Sequence changes in a minibinder for a pyridoxamine 5'-phosphate oxidase family protein

The target is a bacterial protein from the Terrabacteria group, a member of the pyridoxamine 5'-phosphate oxidase family. The sequence shown may be a single domain of it.

Target sequence: MNPIASDALATGSPSPAVTFFLGTIGPDGAPHAAGVGGLWQDGNLYFTSNAAMRKARDLAGNPACTFSVRLADIDLVLEGEATRVTETATLEQLAGRFREGGWPAQVEGDAFTAPFSAPSAGPPPWQVYRFVPRVVSGVATAEPYGATRWTF

Starting binder, 92 residues: MEIVDVKVGDEGGRKPVLKQMIKTLKRLMKRNGLEDNKKANKLLKEAKKLADDGDSDLSSSEFSEIIRRILIAMIDILAQKLNSDDDDDDDQ

Here is the predicted structure of the unmutated complex.
């Protein structure tokens, strides 16, 4: 038996138009969920938000969060923490990556500006968050059926 | 339904586990036409070096980091987020 691999990931097909849903924890313990976009780099997910958005306020008080996504043949839930990226060199590198993807982000102070944004991010300025997964759970929704949980 | 729990960072046999993850990523890449993807191949090259270098097993931190990167690359492929800018930008 191979304890480190899920056949569902190996046999999956790409899913177009995928939204990841960020789950956060409010100050009273209330859960919140919102669709977000972002980019993956070196095992982390980076996303942006205006500081006044619920997800940003929740993360400021509690970095614990989840990302959930339904792909073509597998449901995935990632659990971990998201914290702000404020280092200028890192922000510049990330802004470059977002520009390569078509979003003309520029660093201003410890956040981003741009002439436009996704509706879910709110108005400028946008804080940059790094999500570091600690647990990844996958459940196959097509054959071969199975579930795998990776804990780092 | 088979349920598999993986505790990344457990001692013993890390290189064989890494080699299996490399095979899994390569299979996913082949199924999805990504054999020439620069970012995924760079990750594969780094992973193969870790799997093949030296006489001793990987440290817990080396193992955890590379396994996490491979897993996330597979998720990225399945979500069609693995950037192909190196493949698309320059070739018209």
């Amino acid at each position: 038996m191979n304890p480190i691999a899920s056949d569902a990931l190996a046999t999956g097909s790409p899913s177009p138009a995928v939204t990841f849903f960020l789950g956060t924890i409010g100050p009273d313990g209330a859960p919140h969920a919102a669709g977000v976009g972002g980019l993956w780099q070196d095992g982390n997910l980076y996303f942006t938000s205006n500081a006044a958005m619920r997800k940003a306020r929740d993360l400021a008080g509690n970095p614990a969060c989840t990302f959930s996504v339904r792909l073509a043949d597998i449901d995935l839930v990632l659990e971990g923490e998201a914290t702000r990226v404020t280092e200028t060199a890192t922000l510049e590198q990330l802004a470059g990556r977002f520009r390569e993807g078509g979003w003309p982000a520029q660093v201003e102070g410890d956040a981003f500006t741009a002439p436009f944004s996704a509706p879910s991010a709110g108005p400028p300025p946008w804080q940059v968050y790094r999500f570091v997964p600690r647990v990844v759970s996958g459940v196959a929704t097509a054959e071969p059926y199975g579930a795998t949980r990776w804990t780092f | 339904m088979e349920i598999v729990d993986v505790k990344v960072g457990d001692e013993g046999g890390r290189k064989p586990v890494l080699k299996q993850m490399i095979k899994t990523l390569k299979r996913l890449m082949k199924r999805n036409g990504l054999e020439d993807n620069k970012k995924a191949n760079k990750l594969l090259k780094e992973a193969k070096k870790l799997a093949d270098d030296g006489d001793s097993d990987l440290s817990s931190s080396e193992f955890s980091e590379i396994i996490r990167r491979i897993l996330i690359a597979m998720i990225d492929i399945l979500a069609q987020k693995l950037n192909s800018d190196d493949d698309d930008d320059d070739d018209q």

The site combines an exposed strand edge, running from target Ala147 to Thr151, with a largely hydrophobic surface that includes target Phe20, Trp40, Leu71, Leu76, Trp150 and Phe152. The starting binder pairs its first strand with that edge and lays its third helix across the surface, while its first helix lies near the target's N-terminal segment.

All structures and effects on binding here come from computational prediction, not measurement. Each trial alters the best design so far, called the reference, and is compared with it.

Trial 1. Does changing binder Leu28 to Trp compromise predicted binding relative to the reference? Result: Yes, it compromises it. Leu28, in the first helix, rests against target Ala10. With tryptophan there, the binder cannot be placed reliably, so no new contacts can be read. The large ring may be hard to accommodate. The starting design remains the reference.

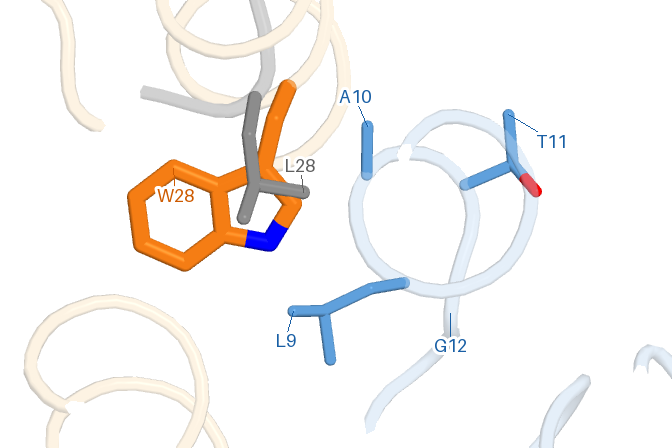
Binder Leu28 to Trp near target Leu9 through Gly12, with the old side chain gray, the new one orange and target residues blue. These views use one predicted model apiece and draw its polar contacts as dashes; the text follows the consensus of the predictions, so the two can differ.

Trial 2. If we change binder Val6 to Leu, Arg27 to Gln and Leu78 to Tyr, do we lose predicted affinity? Result: Yes, it falls, and the replacements are dropped. In the reference, Val6 makes backbone hydrogen bonds with target Arg149 and Thr151 and touches Trp150. Arg27 only grazes the target, while Leu78 nestles among target Leu9, Gly12, Ser13 and Leu71. The variant has no dependable docking. Leucine favors strands less than valine does, and tyrosine may crowd its neighbors, but neither effect is isolated.

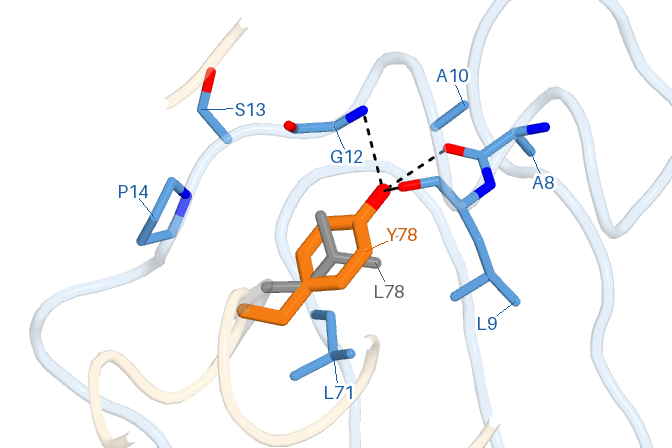
Binder Leu78 to Tyr, with target Ala8 through Pro14 and Leu71.

Trial 3. Does predicted binding rise after binder Ile3 changes to Trp? Result: Yes, it rises sharply. Ile3, in the first strand, hardly reaches target Ala147. Trp3 spreads over target Ser137, Val139, Ala147, Thr148 and Arg149. The binder also settles a little differently, bringing its Met1 against target Ala147 and its Lys39 against target Arg97. The broad, flat ring probably covers surface beside the paired strands that isoleucine leaves open. This design becomes the reference.

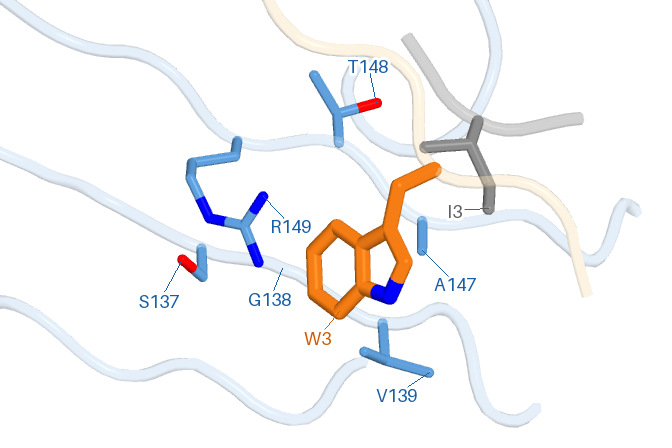
Binder Ile3 to Trp, with target Ser137 through Val139 and Ala147 through Arg149.

Trial 4. Should we expect changing binder Ala73 to Glu, Asp76 to His and Gln92 to Asn to leave predicted binding intact, or change it? Result: Change it, much for the better. Positions 73 and 92 have no lasting target contact before or after. Position 76, in the third helix, lies against target Trp40 in both designs, and a histidine ring plausibly suits that aromatic neighbor better than a carboxylate does. The binder moves as well: its Met1 trades target Val139 and Ala147 for Tyr145, its Val4 meets target Thr148, its Gln20 meets target Trp150, and its Trp3 leaves target Ser137. No single replacement can take the credit, and all three pass into the new reference.

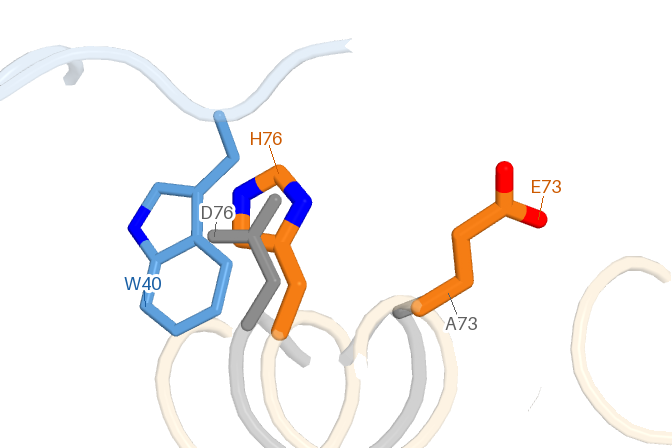
Binder Asp76 to His and Ala73 to Glu, with target Trp40.

Trial 5. Does changing binder Leu28 to Trp, Asn32 to Gln and Ala79 to Val compromise predicted binding? Result: Yes, severely, so the reference stands. Leu28 and Asn32 now only brush target Ile74 and Ala72 respectively, while Ala79 sits against target Phe20. No trustworthy arrangement emerges for the variant. Trp28 is already suspect from trial 1, and branched valine is also a poorer helix former than alanine, so the loss may have several sources.

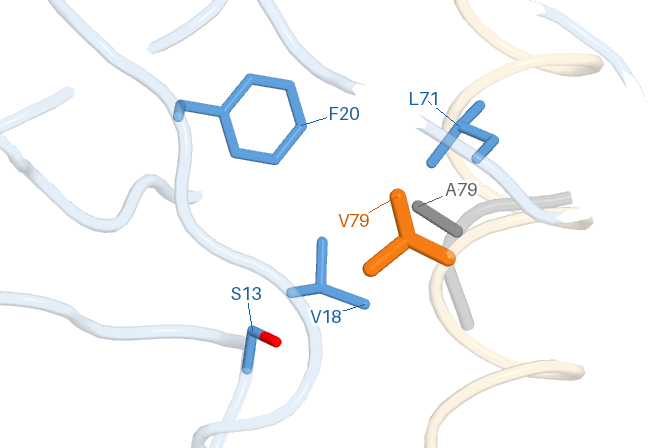
Binder Ala79 to Val, with target Ser13, Val18, Phe20 and Leu71.

Trial 6. If we change binder Val17 to Met, Arg31 to Val and Arg68 to Val, do we lose predicted affinity? Result: Yes, it falls steeply, and none is kept. Val17 makes only glancing contact with target Trp150, but both arginines are well engaged. Arg31 hydrogen-bonds to the backbone of target Asp73, Ala142 and Pro144. Arg68 bonds to target Asn44 and the Gly43 backbone while lying along Pro133 and Phe152. The variant's position is uncertain. Valine has neither arginine's reach nor its hydrogen-bond donors, a likely reason for the loss.

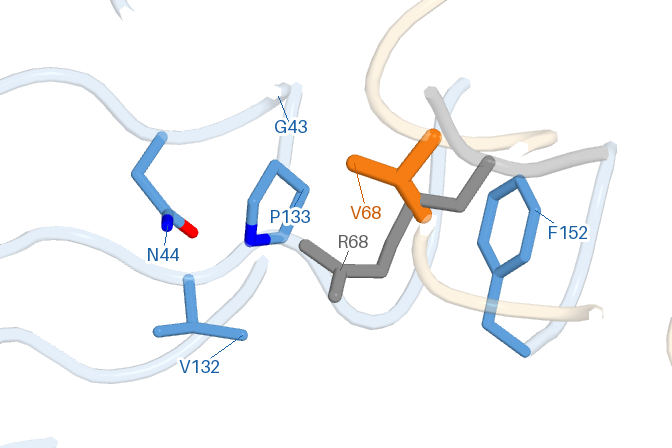
Binder Arg68 to Val, with target Gly43, Asn44, Val132, Pro133 and Phe152.

Trial 7. Does predicted binding rise after binder Val4 changes to Ile, Leu28 to Met and Arg31 to Leu? Result: No, it falls, and the reference is unchanged. Ile4 preserves valine's backbone pairing with target Ala147 and Arg149 and its contact with Thr148. Met28 gives up a marginal touch on target Ile74. Leu31 still reaches target Asp73 and Pro144, but its side chain cannot hydrogen-bond. That seems the likeliest cost, even though binder Arg27 picks up a bond to the target's Pro144 backbone.

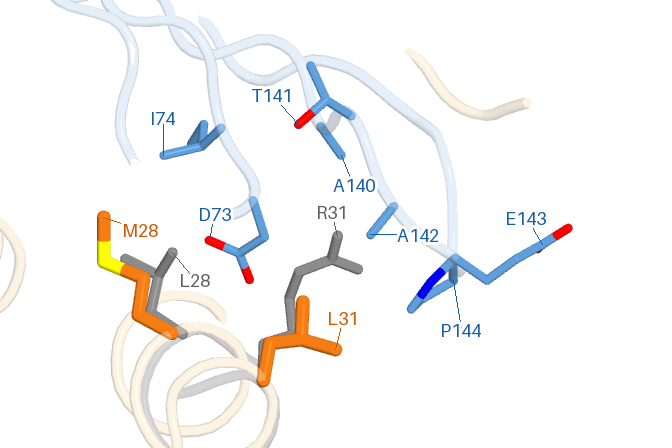
Binder Arg31 to Leu and Leu28 to Met, with target Asp73, Ile74 and Ala140 through Pro144.

Trial 8. Should we expect changing binder Asp85 to Leu to leave predicted binding intact, or change it? Result: Change it, much for the worse. Asp85, in the acidic tail, has no persistent target partner. Leu85 finds target Trp103, but with the binder docked in another way altogether. An exposed hydrophobic side chain may encourage competing arrangements, so a new contact need not be a gain. The reference keeps Asp85.

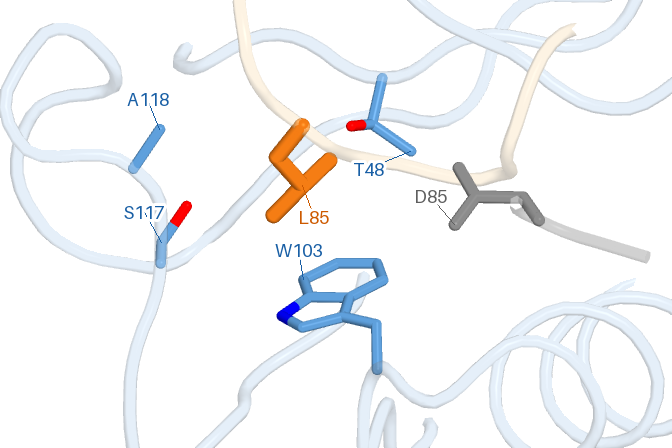
Binder Asp85 to Leu, with the old binder overlaid on the new pose and target Thr48, Trp103, Ser117 and Ala118.

Trial 9. Does changing binder Lys7 to Asp compromise predicted binding? Result: No, it roughly matches the reference, which stays in place. Both side chains merely skim target Thr151, which probably explains why reversing the charge matters so little. Elsewhere, binder Arg68 exchanges its hydrogen bonds to target Gly43 and Asn44 for bonding to the Pro133 backbone, suggesting that it has a choice of partners.

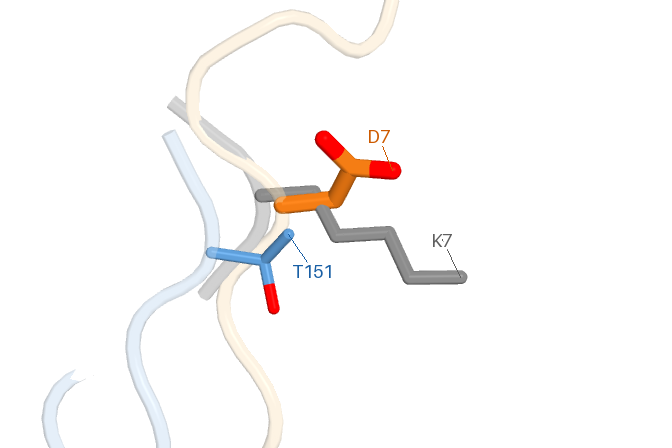
Binder Lys7 to Asp, with target Thr151.

Trial 10. If we change binder Val4 to Glu, Arg68 to Asn and Arg69 to Ala, do we lose predicted affinity? Result: Yes, a great deal, and the variant is set aside. It has no reliable placement. In the reference, Val4 sits in the paired strand against target Thr148, Arg68 reaches from target Asn44 to Phe152, and Arg69 leans on target Asp42 and Gly43. Glutamate is less suited to a strand, and the shorter residues at 68 and 69 probably cannot span the same distances. Any of these could contribute.

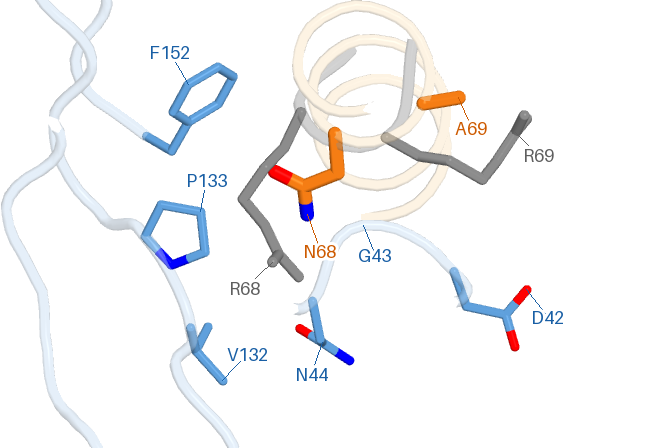
Binder Arg68 to Asn and Arg69 to Ala, with the variant overlaid on the earlier pose and target Asp42 through Asn44, Val132, Pro133 and Phe152.

Trial 11. Does predicted binding rise after binder Arg31 changes to Gln? Result: No, it falls, so Arg31 stays. The hydrogen bonds to the backbone of target Asp73, Ala142 and Pro144 disappear, and Gln31 only grazes target Ala10 and Thr11. As the binder slides, its Glu2 loses backbone pairing with target Ala147 and its Val4 leaves target Thr148, although its Trp3 gains target Ser137 and Val139. This lone replacement suggests that polarity is not enough: arginine's length and guanidinium group appear to hold the binder in position.

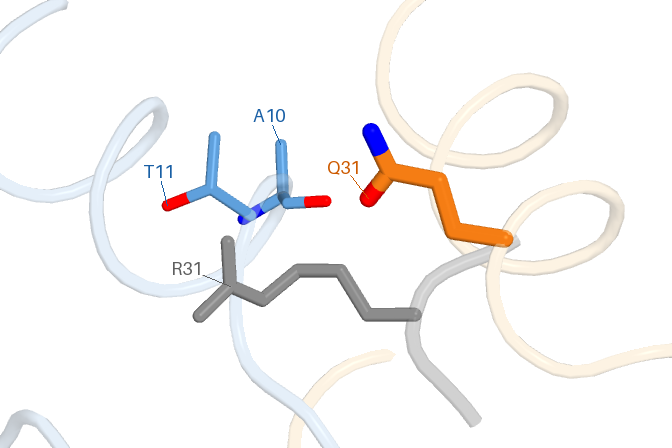
Binder Arg31 to Gln, with the old binder overlaid on the new pose and target Ala10 and Thr11.

Trial 12. Should we expect changing binder Asn83 to Ala to leave predicted binding intact, or change it? Result: Leave it about intact, and the reference is retained. Asn83, at the end of the third helix, hydrogen-bonds to target Ser15 and touches Val18. Alanine keeps only a faint contact with Val18. Meanwhile binder Asp86 meets target Ala17, and binder Arg68 moves from target Gly43 and Asn44 toward Val132 and the Pro133 backbone. The peripheral bond to Ser15 seems either to be worth little or to be easily offset.

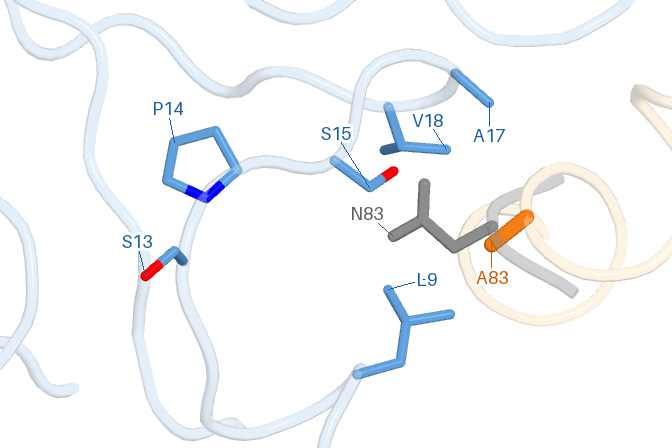
Binder Asn83 to Ala, with target Leu9, Ser13 through Ser15, Ala17 and Val18.

Trial 13. Does changing binder Lys7 to Arg, Leu71 to Phe and Ala79 to Leu compromise predicted binding? Result: Yes, it does, and they are not carried forward. Position 7 still scarcely meets target Thr151, and Phe71 keeps leucine's partners, target Val136, Trp150 and Phe152. Leu79 extends beyond target Phe20 to Trp40, Val69 and Leu71. However, binder Thr24 and Ile67 lose target Trp150, and binder Arg31 swaps its bond to the target's Asp73 backbone for a salt bridge with that residue. The added bulk may wedge apart surfaces that already fit.

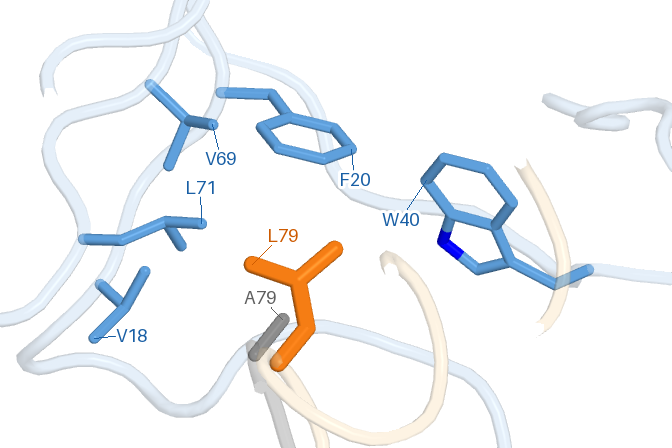
Binder Ala79 to Leu, with target Val18, Phe20, Trp40, Val69 and Leu71.

Trial 14. If we change binder Met1 to Glu, Glu2 to Val and Leu28 to Gly, do we lose predicted affinity? Result: Yes, it drops sharply, and the reference holds. Glu1 loses methionine's contact with target Tyr145, and Val2 no longer pairs with the target's Ala147 backbone. Gly28 brushes target Ala10 instead of Ile74. The binder moves, and its Gln20 and Met21 come off target Trp150, while its Trp3 gains contacts. A loosened strand end and a first helix destabilized by glycine are both plausible causes.

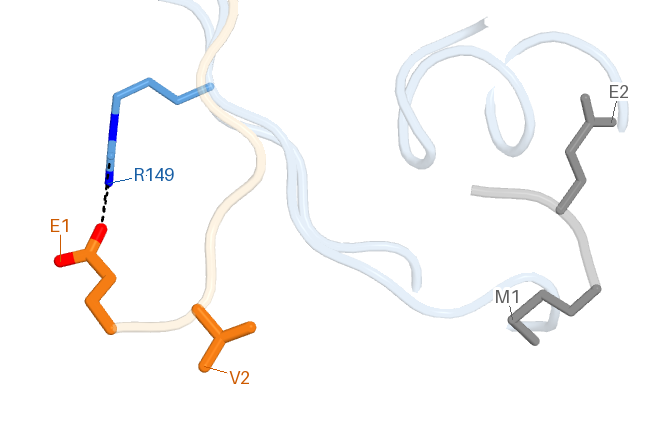
Binder Met1 to Glu and Glu2 to Val, with the old binder overlaid on the new pose and target Arg149.

Trial 15. Does predicted binding rise after binder Arg31 changes to Lys, Asn83 to Ala and Asp85 to Leu? Result: No, it falls far, and the replacements are discarded. The binder takes up a new orientation. Lys31 bonds to the backbone of target Thr11 and Gly12 instead of Asp73, Ala142 and Pro144. Ala83 leaves target Ser15 and Val18 to skim Gly37 and Gly38, and the previously free position 85 lands on target Phe98. Leu85 alone causes a large predicted loss in trial 8, so this result cannot tell us whether lysine could stand in for arginine.

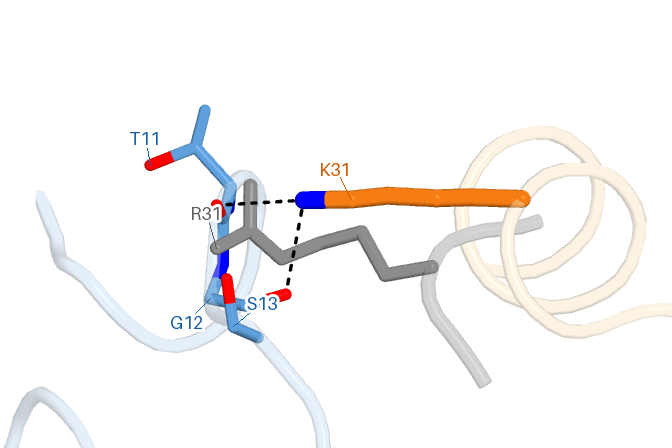
Binder Arg31 to Lys, with the old binder overlaid on the new pose and target Thr11 through Ser13.

Trial 16. Should we expect changing binder Met1 to Gln, Asn83 to Ala and Asp85 to Leu to leave predicted binding intact, or change it? Result: Change it, for the worse, so the reference is kept. Gln1 gives up target Tyr145 for light contact with Val139, Gly146 and Ala147. Ala83 loses target Ser15 and Val18, and Leu85 just reaches target Ser120. The binder is displaced: its Trp3 gains contacts, but its Glu2, Val4 and Gln20 lose target Ala147, Thr148 and Trp150 respectively. Leu85 again accompanies a moved binder, though the contacts do not explain why the loss is smaller than with Leu85 alone.

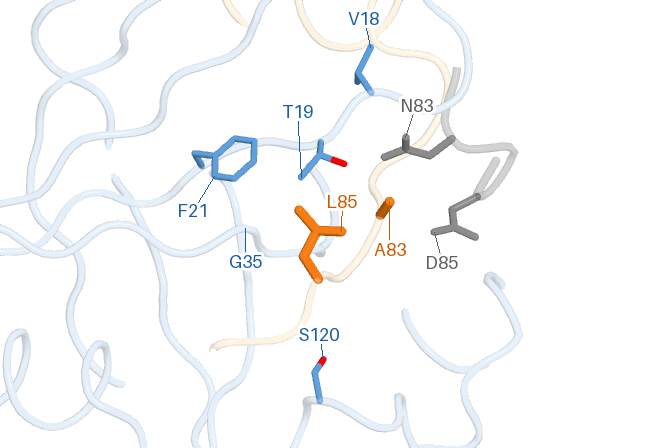
Binder Asn83 to Ala and Asp85 to Leu, with the old binder overlaid on the new pose and target Val18, Thr19, Phe21, Gly35 and Ser120.

The best design overall comes from trial 4 and carries Ile3 to Trp, Ala73 to Glu, Asp76 to His and Gln92 to Asn. Its interface is modelled with confidence, and its predicted binding is far better than that of the start.

Final binder: MEWVDVKVGDEGGRKPVLKQMIKTLKRLMKRNGLEDNKKANKLLKEAKKLADDGDSDLSSSEFSEIIRRILIEMIHILAQKLNSDDDDDDDN

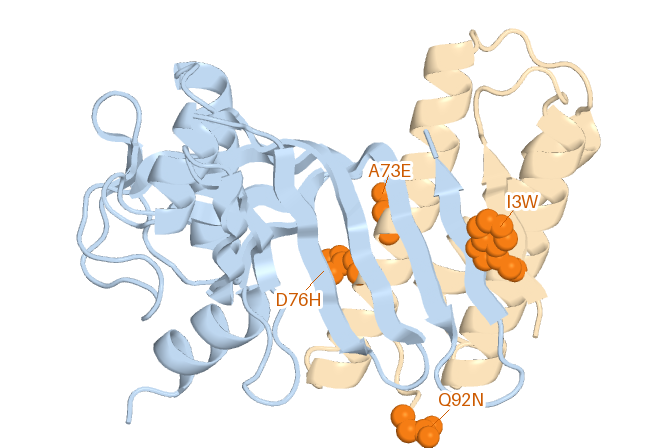
The whole final complex, with the target pale blue, the binder pale orange and the side chains that differ from the start as orange spheres.

For this target, the predictions favor a binder strand that pairs through positions 2, 4, 6 and 8 with target Ala147, Arg149 and Thr151. They favor tryptophan at binder position 3, the one gain traced to a single replacement. Its wider contacts recur in poorer variants, however, so they seem no substitute for a well-seated binder.

The favored hydrophobic core places binder Ile67 and Leu71 against target Trp150 and Phe152, with binder Gln20, Met21 and Thr24 also covering Trp150. Binder Ile72, Ile75 and His76 meet target Trp40, and the small binder Ala79 faces target Phe20. His76 is supported only together with Glu73 and Asn92. Around this core, the predictions favor long hydrogen-bond donors: binder Arg31 toward the backbone of target Asp73, Ala142 and Pro144, and, on less direct evidence, binder Arg68 near target Gly43, Asn44 and Pro133.

Binder positions 7 and 83 tolerate aspartate and alanine respectively. The predictions argue against tryptophan at 28, glutamine at 31 and leucine at 85 in the acidic tail. From combined replacements only, they also discourage giving up Met1 or adding bulk at 71 and 79.